# Fitting a nanobody to a RelE/ParE family toxin

How can a binder cover exposed hydrophobic side chains while satisfying the charges around them? That is the problem at this site on a type II toxin-antitoxin system RelE/ParE family toxin from Chromatiaceae, where leucines, valine and cysteine lie among lysines and glutamates on helices and strands. Every structure and outcome here is a prediction, and none comes from measurement.

Target: MRDLKKIRDRAVLAAVKLVLEQLETADTLEAIPELRKLAGASGFYRIKVGDYRIGLSISDGVLECVRCLHRRDIYKRFP

Starting nanobody: QVQLVESGGGLVQAGDSLRLSCAASGRRLISYAIGWFRQALGKEREFVAVIRWSGGSTYYTDSVKGRFTISRDNAKNTVYLQMNSLKPEDTAVYYCARTLMMFSGLTPDPADYWYWGQGTQVTVSS

Predicted structure:
């Protein structure tokens, strides 16, 4: 979890943790707020958390959280 | 809420086998990893083994390779640690732990595990 360890802002970490916990309870992809598909990258998604983005992949209906980066970095480094 | 419940600990003799179970609550929408850690009296918590839920890849600490096997049963949402050829040095409280999500590969770092069980005692007498 190197991406989360680099985030020094406690409020951002708390907000990211809340979103990740909400993913634990979601029954469907449609129930996940702010889930957005990445343009030009089939099977890859992101969720906005303030200035940060959680980058995800989906395979066989299973979400994997891949990266959590600042918005200036996520679209250059993810997927 | 994610809960982890360990079971299967006990008192055994050197050379015996035990199988630990970790029943995990939570949904299968998200991929995660489940690991086992152990803490002997007066020592730091140490990594034992981890399994990635999606794909099933595993990683072991060197001292248990060839003796311990981590596995999963997706239908029961349960992870097992089969411990063979037990030694007195394996005596510890064994903790099941789960990542919140998979941001990286299999990890021995306890800081990457967000959910922890209460532990189950394994005692191996000589």
């Amino acid at each position: 979890m190197r991406d989360l360890k680099k985030i020094r802002d406690r409020a951002v970490l708390a907000a990211v943790k809340l979103v990740l916990e909400q993913l634990e309870t979601a029954d469907t992809l449609e129930a996940i707020p702010e889930l957005r598909k990445l343009a030009g990258a089939s099977g890859f998604y992101r969720i906005k958390v303030g200035d940060y983005r959680i980058g995800l992949s989906i395979s066989d209906g299973v979400l994997e959280c891949v990266r959590c980066l600042h918005r200036r970095d996520i679209y250059k480094r993810f997927p | 809420q994610v809960q982890l419940v360990e079971s299967g600990g006990g008192l055994v003799q050197a050379g015996d086998s035990l199988r630990l179970s970790c029943a995990a609550s939570g949904r299968r929408l998200i991929s995660y990893a489940i690991g086992w850690f152990r803490q002997a009296l007066g020592k730091e918590r140490e990594f034992v083994a981890v399994i990635r839920w999606s794909g099933g890849s595993t990683y072991y600490t060197d001292s248990v390779k060839g003796r311990f096997t981590i596995s999963r049963d997706n239908a029961k949402n349960t992870v097992y640690l089969q411990m063979n050829s037990l030694k007195p040095e394996d005596t510890a409280v064994y903790y099941c732990a789960r990542t919140l999500m998979m941001f990286s590969g299999l990890t021995p770092d306890p800081a990457d595990y967000w959910y922890w069980g209460q532990g189950t005692q394994v005692t191996v007498s000589s």

Numbering is sequential along each chain, rather than following an antibody scheme. All mutations are in the nanobody, and each candidate is compared with its parent, the best design so far.

## R28P+R52S

Q: R28 in CDR1 only grazes target V62, while R52 in CDR2 forms a salt bridge with target E64. What does R28P+R52S do?

A: The candidate is expected to be a weaker binder and is set aside. Its pose is uncertain. Losing the bridge or restricting the backbone with proline could each be responsible.

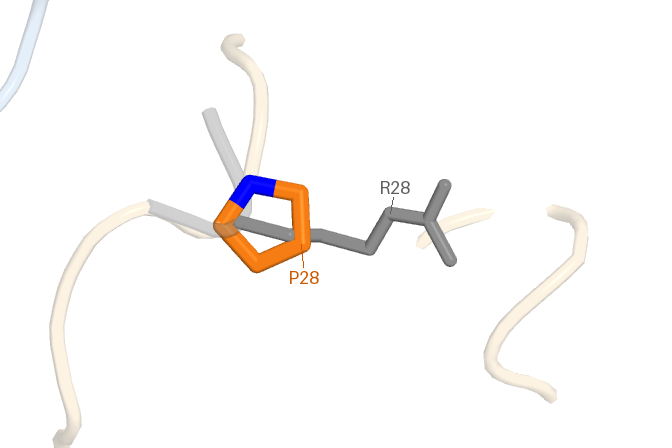
R28P is shown with no target residue near enough to draw; close-ups color the old side chain gray, the new one orange and target residues blue. In every panel, a dashed line is a polar contact in that particular model; the discussion ignores those that don't recur across predictions.

## F103L

Q: F103 in CDR3 lies against target M1, L4 and the stretch from C65 to C68. How does F103L fare?

A: It performs about the same in silico, so the parent stays. Leucine retains only target M1 and L4, suggesting that the ring's wider reach adds little.

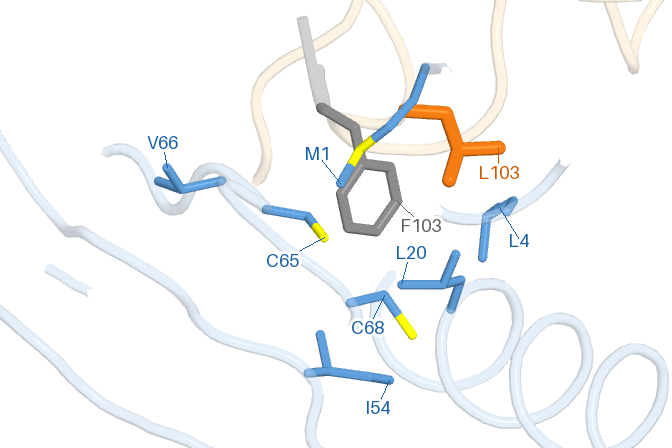
F103L is shown near target M1, L4, L20 and C65.

## R27K+L29M

Q: In CDR1, R27 touches target T25 and pairs with target D27. Binder L29 rests on target A26, T28 and L29, with a backbone hydrogen bond to target L63. What follows from R27K+L29M?

A: Expected binding is essentially unchanged, and neither mutation is kept. Those contacts all survive, and binder I30 adds one with target L63. Preserving the charge at 27 and the hydrophobic character at 29 probably explains the tolerance.

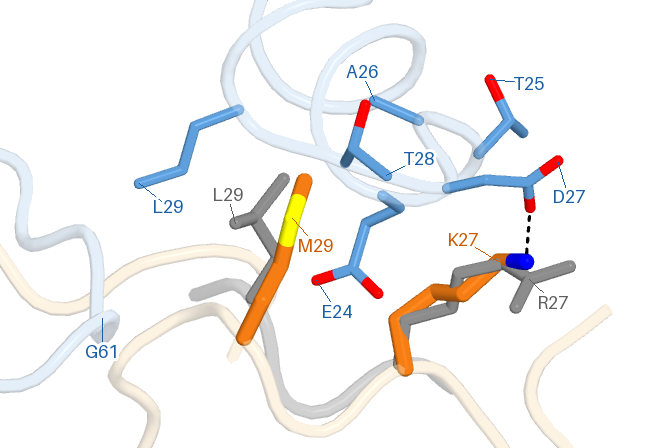
R27K+L29M is shown beside target T25, A26, D27, T28 and L29.

## R28Q+F103Y

Q: R28 skims target V62, and F103 covers the patch around target M1, L4 and C65. What happens with R28Q+F103Y?

A: The candidate ties with the parent in silico and is not adopted. No reliable pose emerges, so the surroundings of the new amide and hydroxyl are unknown.

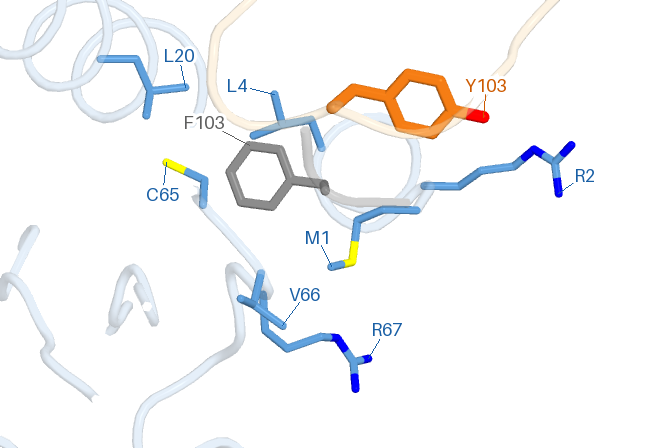
F103Y is shown near target M1, L4, C65 and V66.

## M102Q+D112L

Q: In CDR3, M102 brushes target E64 and C65, and D112 forms a salt bridge with target K5. How does M102Q+D112L compare?

A: It underperforms in silico and is dropped. The pose is unresolved. Leucine cannot pair with lysine, a plausible cost, but the more polar residue at 102 may also matter.

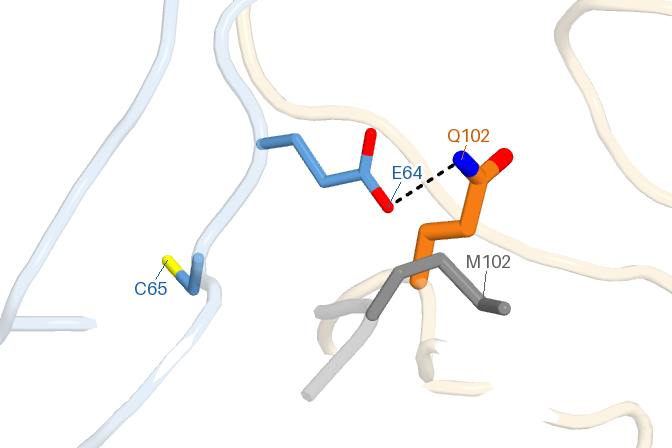
M102Q is shown beside target E64 and C65.

## F103W+A111S

Q: F103 spans target M1, L4 and C65 through C68, while A111 in CDR3 has no lasting target contact. What does F103W+A111S bring?

A: Predicted binding stays level, and the parent remains. Tryptophan touches only target M1, while serine hydrogen-bonds to target K5. The effects may cancel, or both may be small.

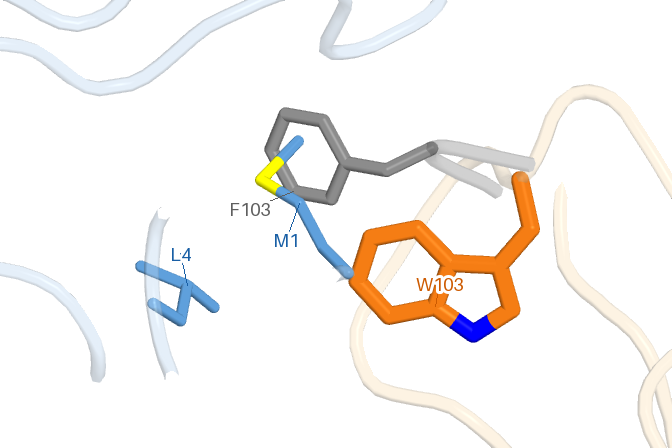
F103W is shown near target M1 and L4, with the old binder laid onto the new pose.

## M101I+M102F

Q: M101 in CDR3 contacts target C65, and M102 lightly touches target E64 and C65. What comes of M101I+M102F?

A: The pair makes no clear difference in silico and is not retained. Isoleucine adds contact with target L20, while phenylalanine just reaches target C65. These hydrophobic replacements seem acceptable without improving the fit.

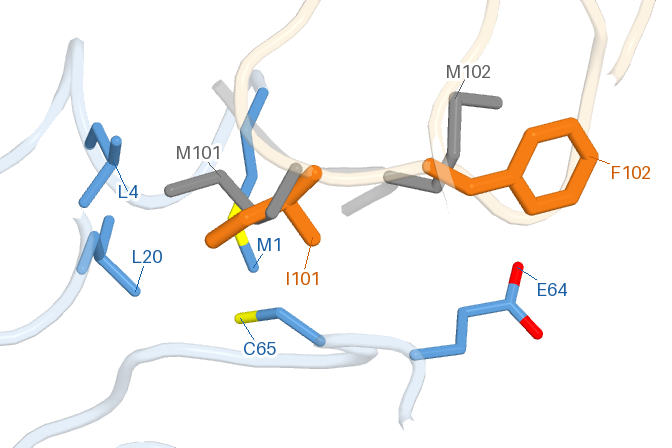
M101I+M102F is shown near target L20, E64 and C65.

## L100Y

Q: L100 in CDR3 sits against helix residues L20 and E24 of the target. How does L100Y do?

A: It is expected to bind about as well as the parent, which stays. Tyrosine keeps target L20 but loses E24, so the larger ring apparently offers no advantage.

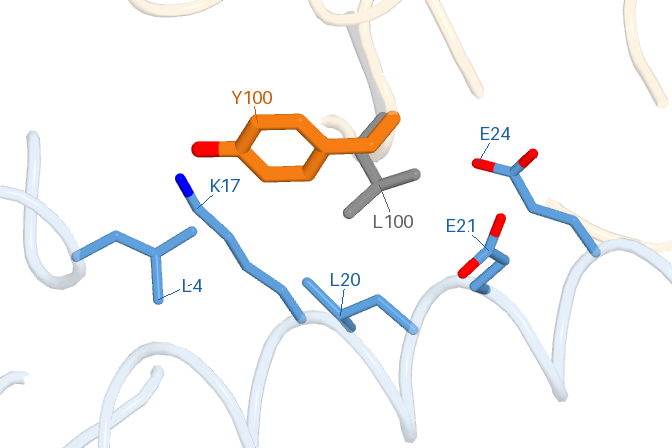
L100Y is shown beside target K17, L20, E21 and E24.

## R28I+W114F

Q: R28 makes glancing contact with target V62, and W114 in CDR3 lies along target K17. What is the effect of R28I+W114F?

A: A weaker binder is expected, and both mutations are discarded. The pose is too uncertain to read. A smaller ring may cover the lysine's carbon chain less well, but the mutation at 28 could equally be responsible.

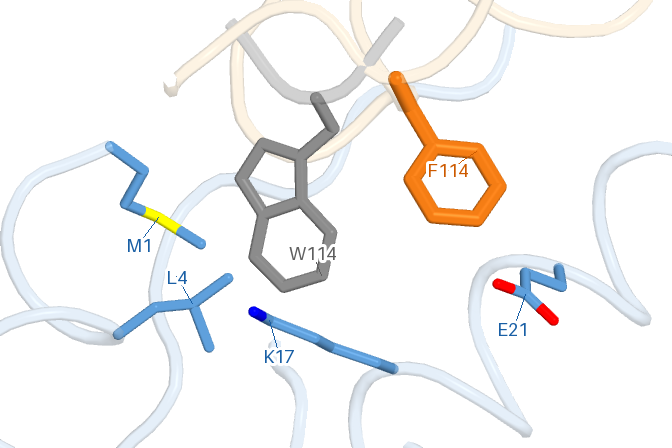
W114F is shown near target K17 and E21.

## S31N+M101P

Q: S31 in CDR1 touches target E64 and shares a backbone hydrogen bond with target L63, while M101 contacts target C65. What does S31N+M101P do?

A: It outperforms by a wide margin in silico and becomes the parent. N31 meets target V62, and P101 settles against target L20 and E24. Binder R27, L100 and M102 gain contacts with target E24, K17 and L23, respectively. Proline may hold CDR3 in a shape that suits the helix, though neither mutation is tested alone.

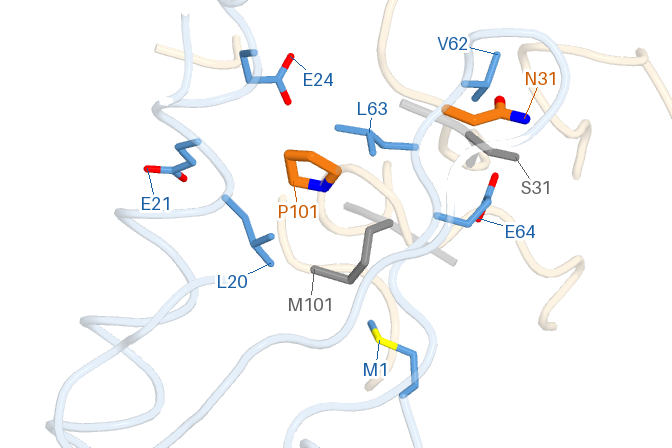
S31N+M101P is shown with target L20, E21, E24, V62, L63 and E64.

## I30G

Q: In this parent, I30 in CDR1 leans on target E24. What happens with I30G?

A: The candidate is expected to be a stronger binder, and the mutation is carried forward. Glycine only grazes target V62 and L63, but binder R28 now contacts target E24, and binder L29 forms a backbone hydrogen bond with it. Binder R27 loses target E24, and binder L29 loses target T28. Removing the branched side chain probably lets the loop settle differently against the helix.

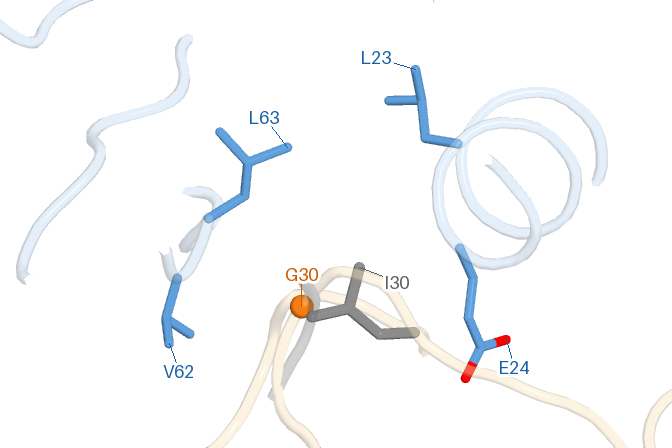
I30G is shown near target L23, E24, V62 and L63.

## F103W+D109E

Q: F103 now contacts target M1, L4, L20 and C65, and D109 in CDR3 forms a salt bridge with target K5. How does F103W+D109E fare?

A: The candidate underperforms in silico, leaving the parent in place. Tryptophan keeps the same partners, but E109 has no stable contact, and target E24 passes from binder R28 to R27. The longer acid may be poorly placed for the lysine, although a cost from tryptophan cannot be excluded.

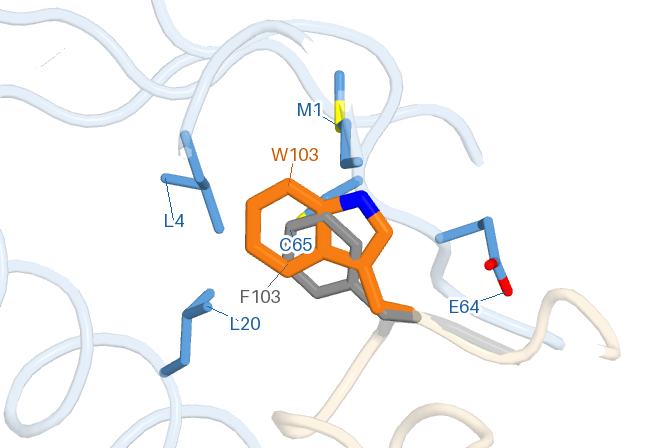
F103W is shown among target M1, L4, L20 and C65.

## P101Y

Q: P101 nestles against target L20, E21 and E24. What does P101Y change?

A: A much weaker binder is expected, so proline stays. No dependable pose is found. Tyrosine may crowd the helix, and it also gives up proline's constraint on the backbone.

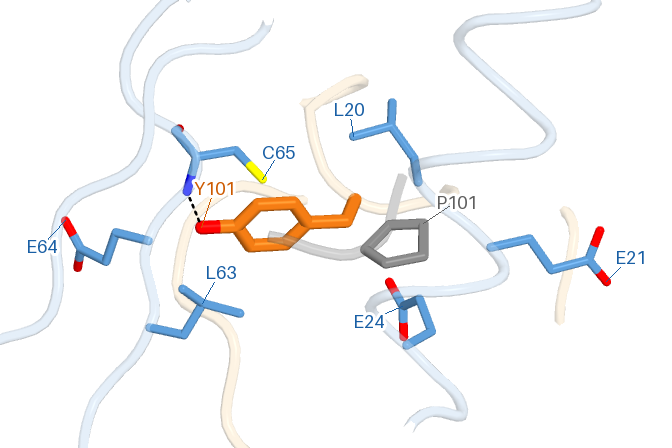
P101Y is shown near target L20, E21 and E24.

## N31S+S104R

Q: N31 lightly touches target V62 and L63, while S104 in CDR3 hydrogen-bonds to target E64 through both backbone and side chain. What follows from N31S+S104R?

A: It underperforms badly in silico and is rejected. Its placement is uncertain. Arginine could in principle pair with glutamate but may be too long to replace serine's close bonds. The reversion at 31 may contribute too.

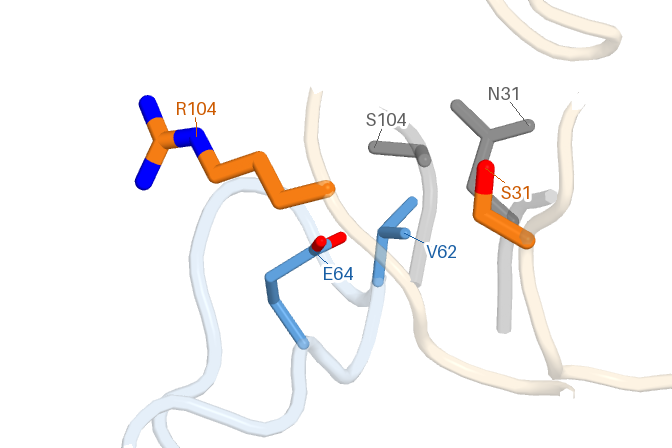
N31S+S104R is shown near target V62 and E64, with the variant laid onto the parent's pose.

## L29G+F103L

Q: Binder L29 touches target A26 and has a backbone hydrogen bond with target E24. F103 covers target M1, L4, L20 and C65. How does L29G+F103L compare?

A: This candidate outperforms in silico and takes over as parent. G29 only skims target E24, which binder R28 no longer contacts, and L103 keeps target M1 and C65. Binder R27 gains target T25, while N31 hydrogen-bonds to target E64 and the backbone of target L63. A more flexible CDR1 may allow these bonds. F103L alone made no clear difference in the starting design, but that does not settle its role here.

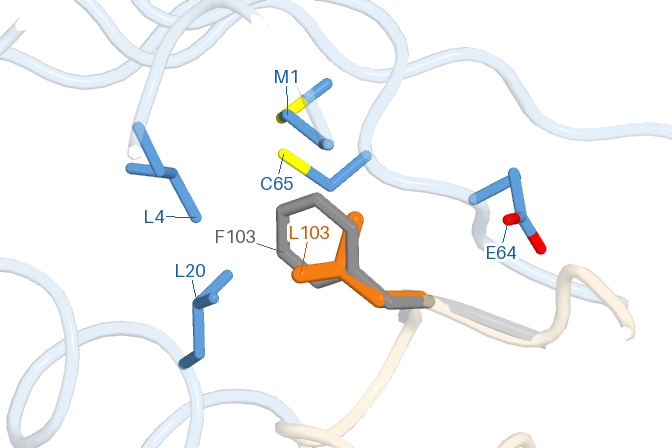
F103L is shown near target M1, L4, L20 and C65.

## R27L

Q: R27 rests against target T25. What does R27L do?

A: It is expected to be a far weaker binder, and arginine is retained. Leucine finds no steady partner, and binder R28 takes over target T25. In CDR3, D109 gains nonpolar contact with target K5, but D112 loses its salt bridge to it. A purely hydrophobic residue at 27 may unsettle the wider interface.

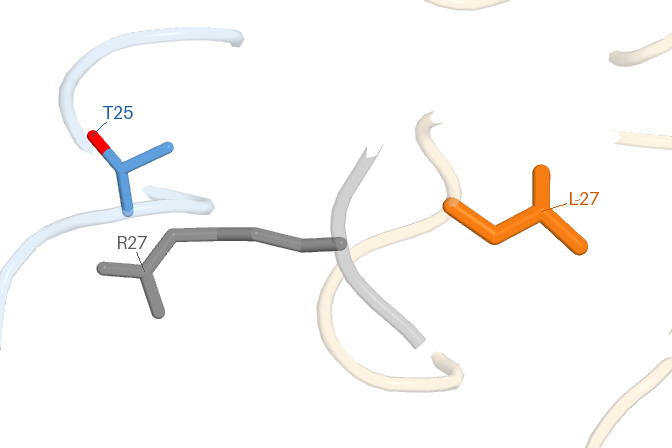
R27L is shown beside target T25.

## D112K

Q: D112 forms a salt bridge with target K5 and hydrogen-bonds to the backbone of target M1. What is the effect of D112K?

A: The candidate underperforms sharply in silico and is discarded. Its pose cannot be trusted, but the charge reversal probably replaces attraction to target K5 with repulsion. The earlier setback involving D112L also fits a need for an acid here.

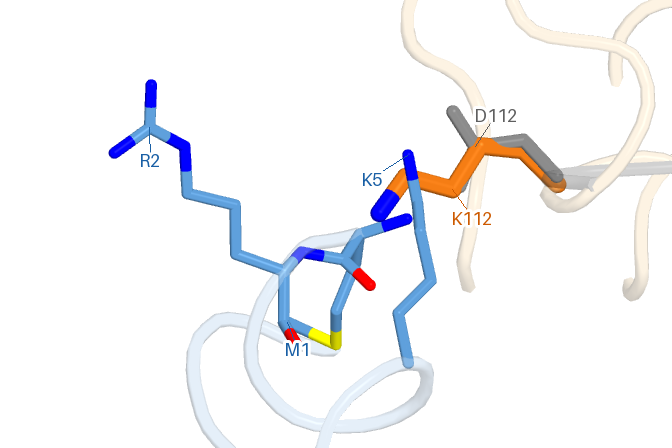
D112K is shown near target M1, R2 and K5, with the variant laid onto the parent's pose.

## R27H+L103I

Q: R27 contacts target T25, and L103 contacts target M1 and C65. What comes of R27H+L103I?

A: Expected binding is about the same, so the parent stands. Isoleucine keeps both partners, while histidine has no lasting contact. Losing target T25 is therefore unlikely to explain R27L by itself, and polarity at 27 may matter more.

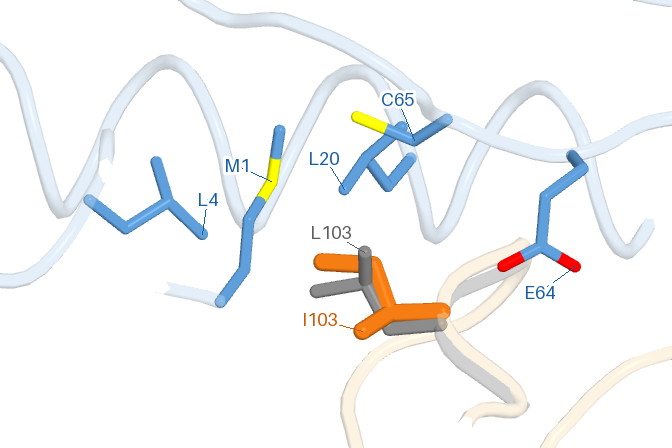
L103I is shown near target M1, L4, L20 and C65.

## The resulting design

The best design carries L29G+I30G+S31N+M101P+F103L. It is expected to be a much stronger binder than the starting nanobody, and its interface is predicted with confidence.

Final nanobody: QVQLVESGGGLVQAGDSLRLSCAASGRRGGNYAIGWFRQALGKEREFVAVIRWSGGSTYYTDSVKGRFTISRDNAKNTVYLQMNSLKPEDTAVYYCARTLPMLSGLTPDPADYWYWGQGTQVTVSS

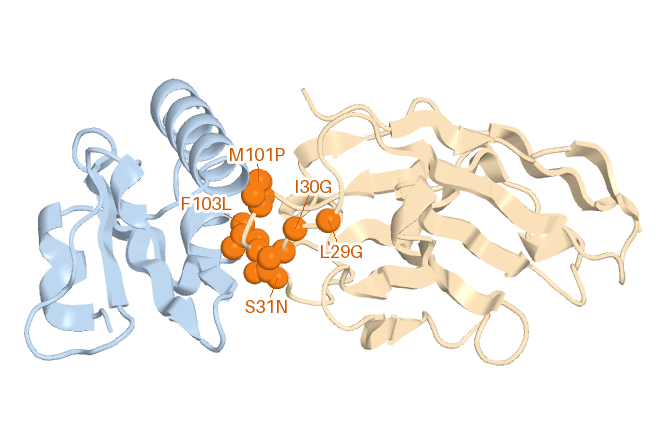
The final complex is shown with the target pale blue, the binder pale orange and side chains that differ from the start as orange spheres.

## What this target wants

The predictions favor a compact, hydrophobic CDR3 center. Binder L100 and P101 cover the target helix around L20, M102 reaches target L23 and forms a backbone hydrogen bond with target C65, and L103 meets target M1 and C65. Proline is favored at 101, while 103 tolerates several hydrophobic side chains and gains nothing evident from extra bulk.

Polar contacts surround this center. Binder R98 pairs with target E24, N31 and S104 hydrogen-bond to target E64, and D109 and D112 pair with target K5. Binder W114 and Y115 lie along target K17, with Y115 also bonding to target E21. Some of these, including R98 and Y115, are never mutated, so their importance is inferred from contacts alone.

In CDR1, the predictions favor glycine at 30, probably also at 29, and a polar or basic residue at 27. They argue most clearly against leucine at 27, tyrosine at 101 and lysine at 112. Evidence from paired mutations also cautions against lengthening S104 or D109, or shrinking W114.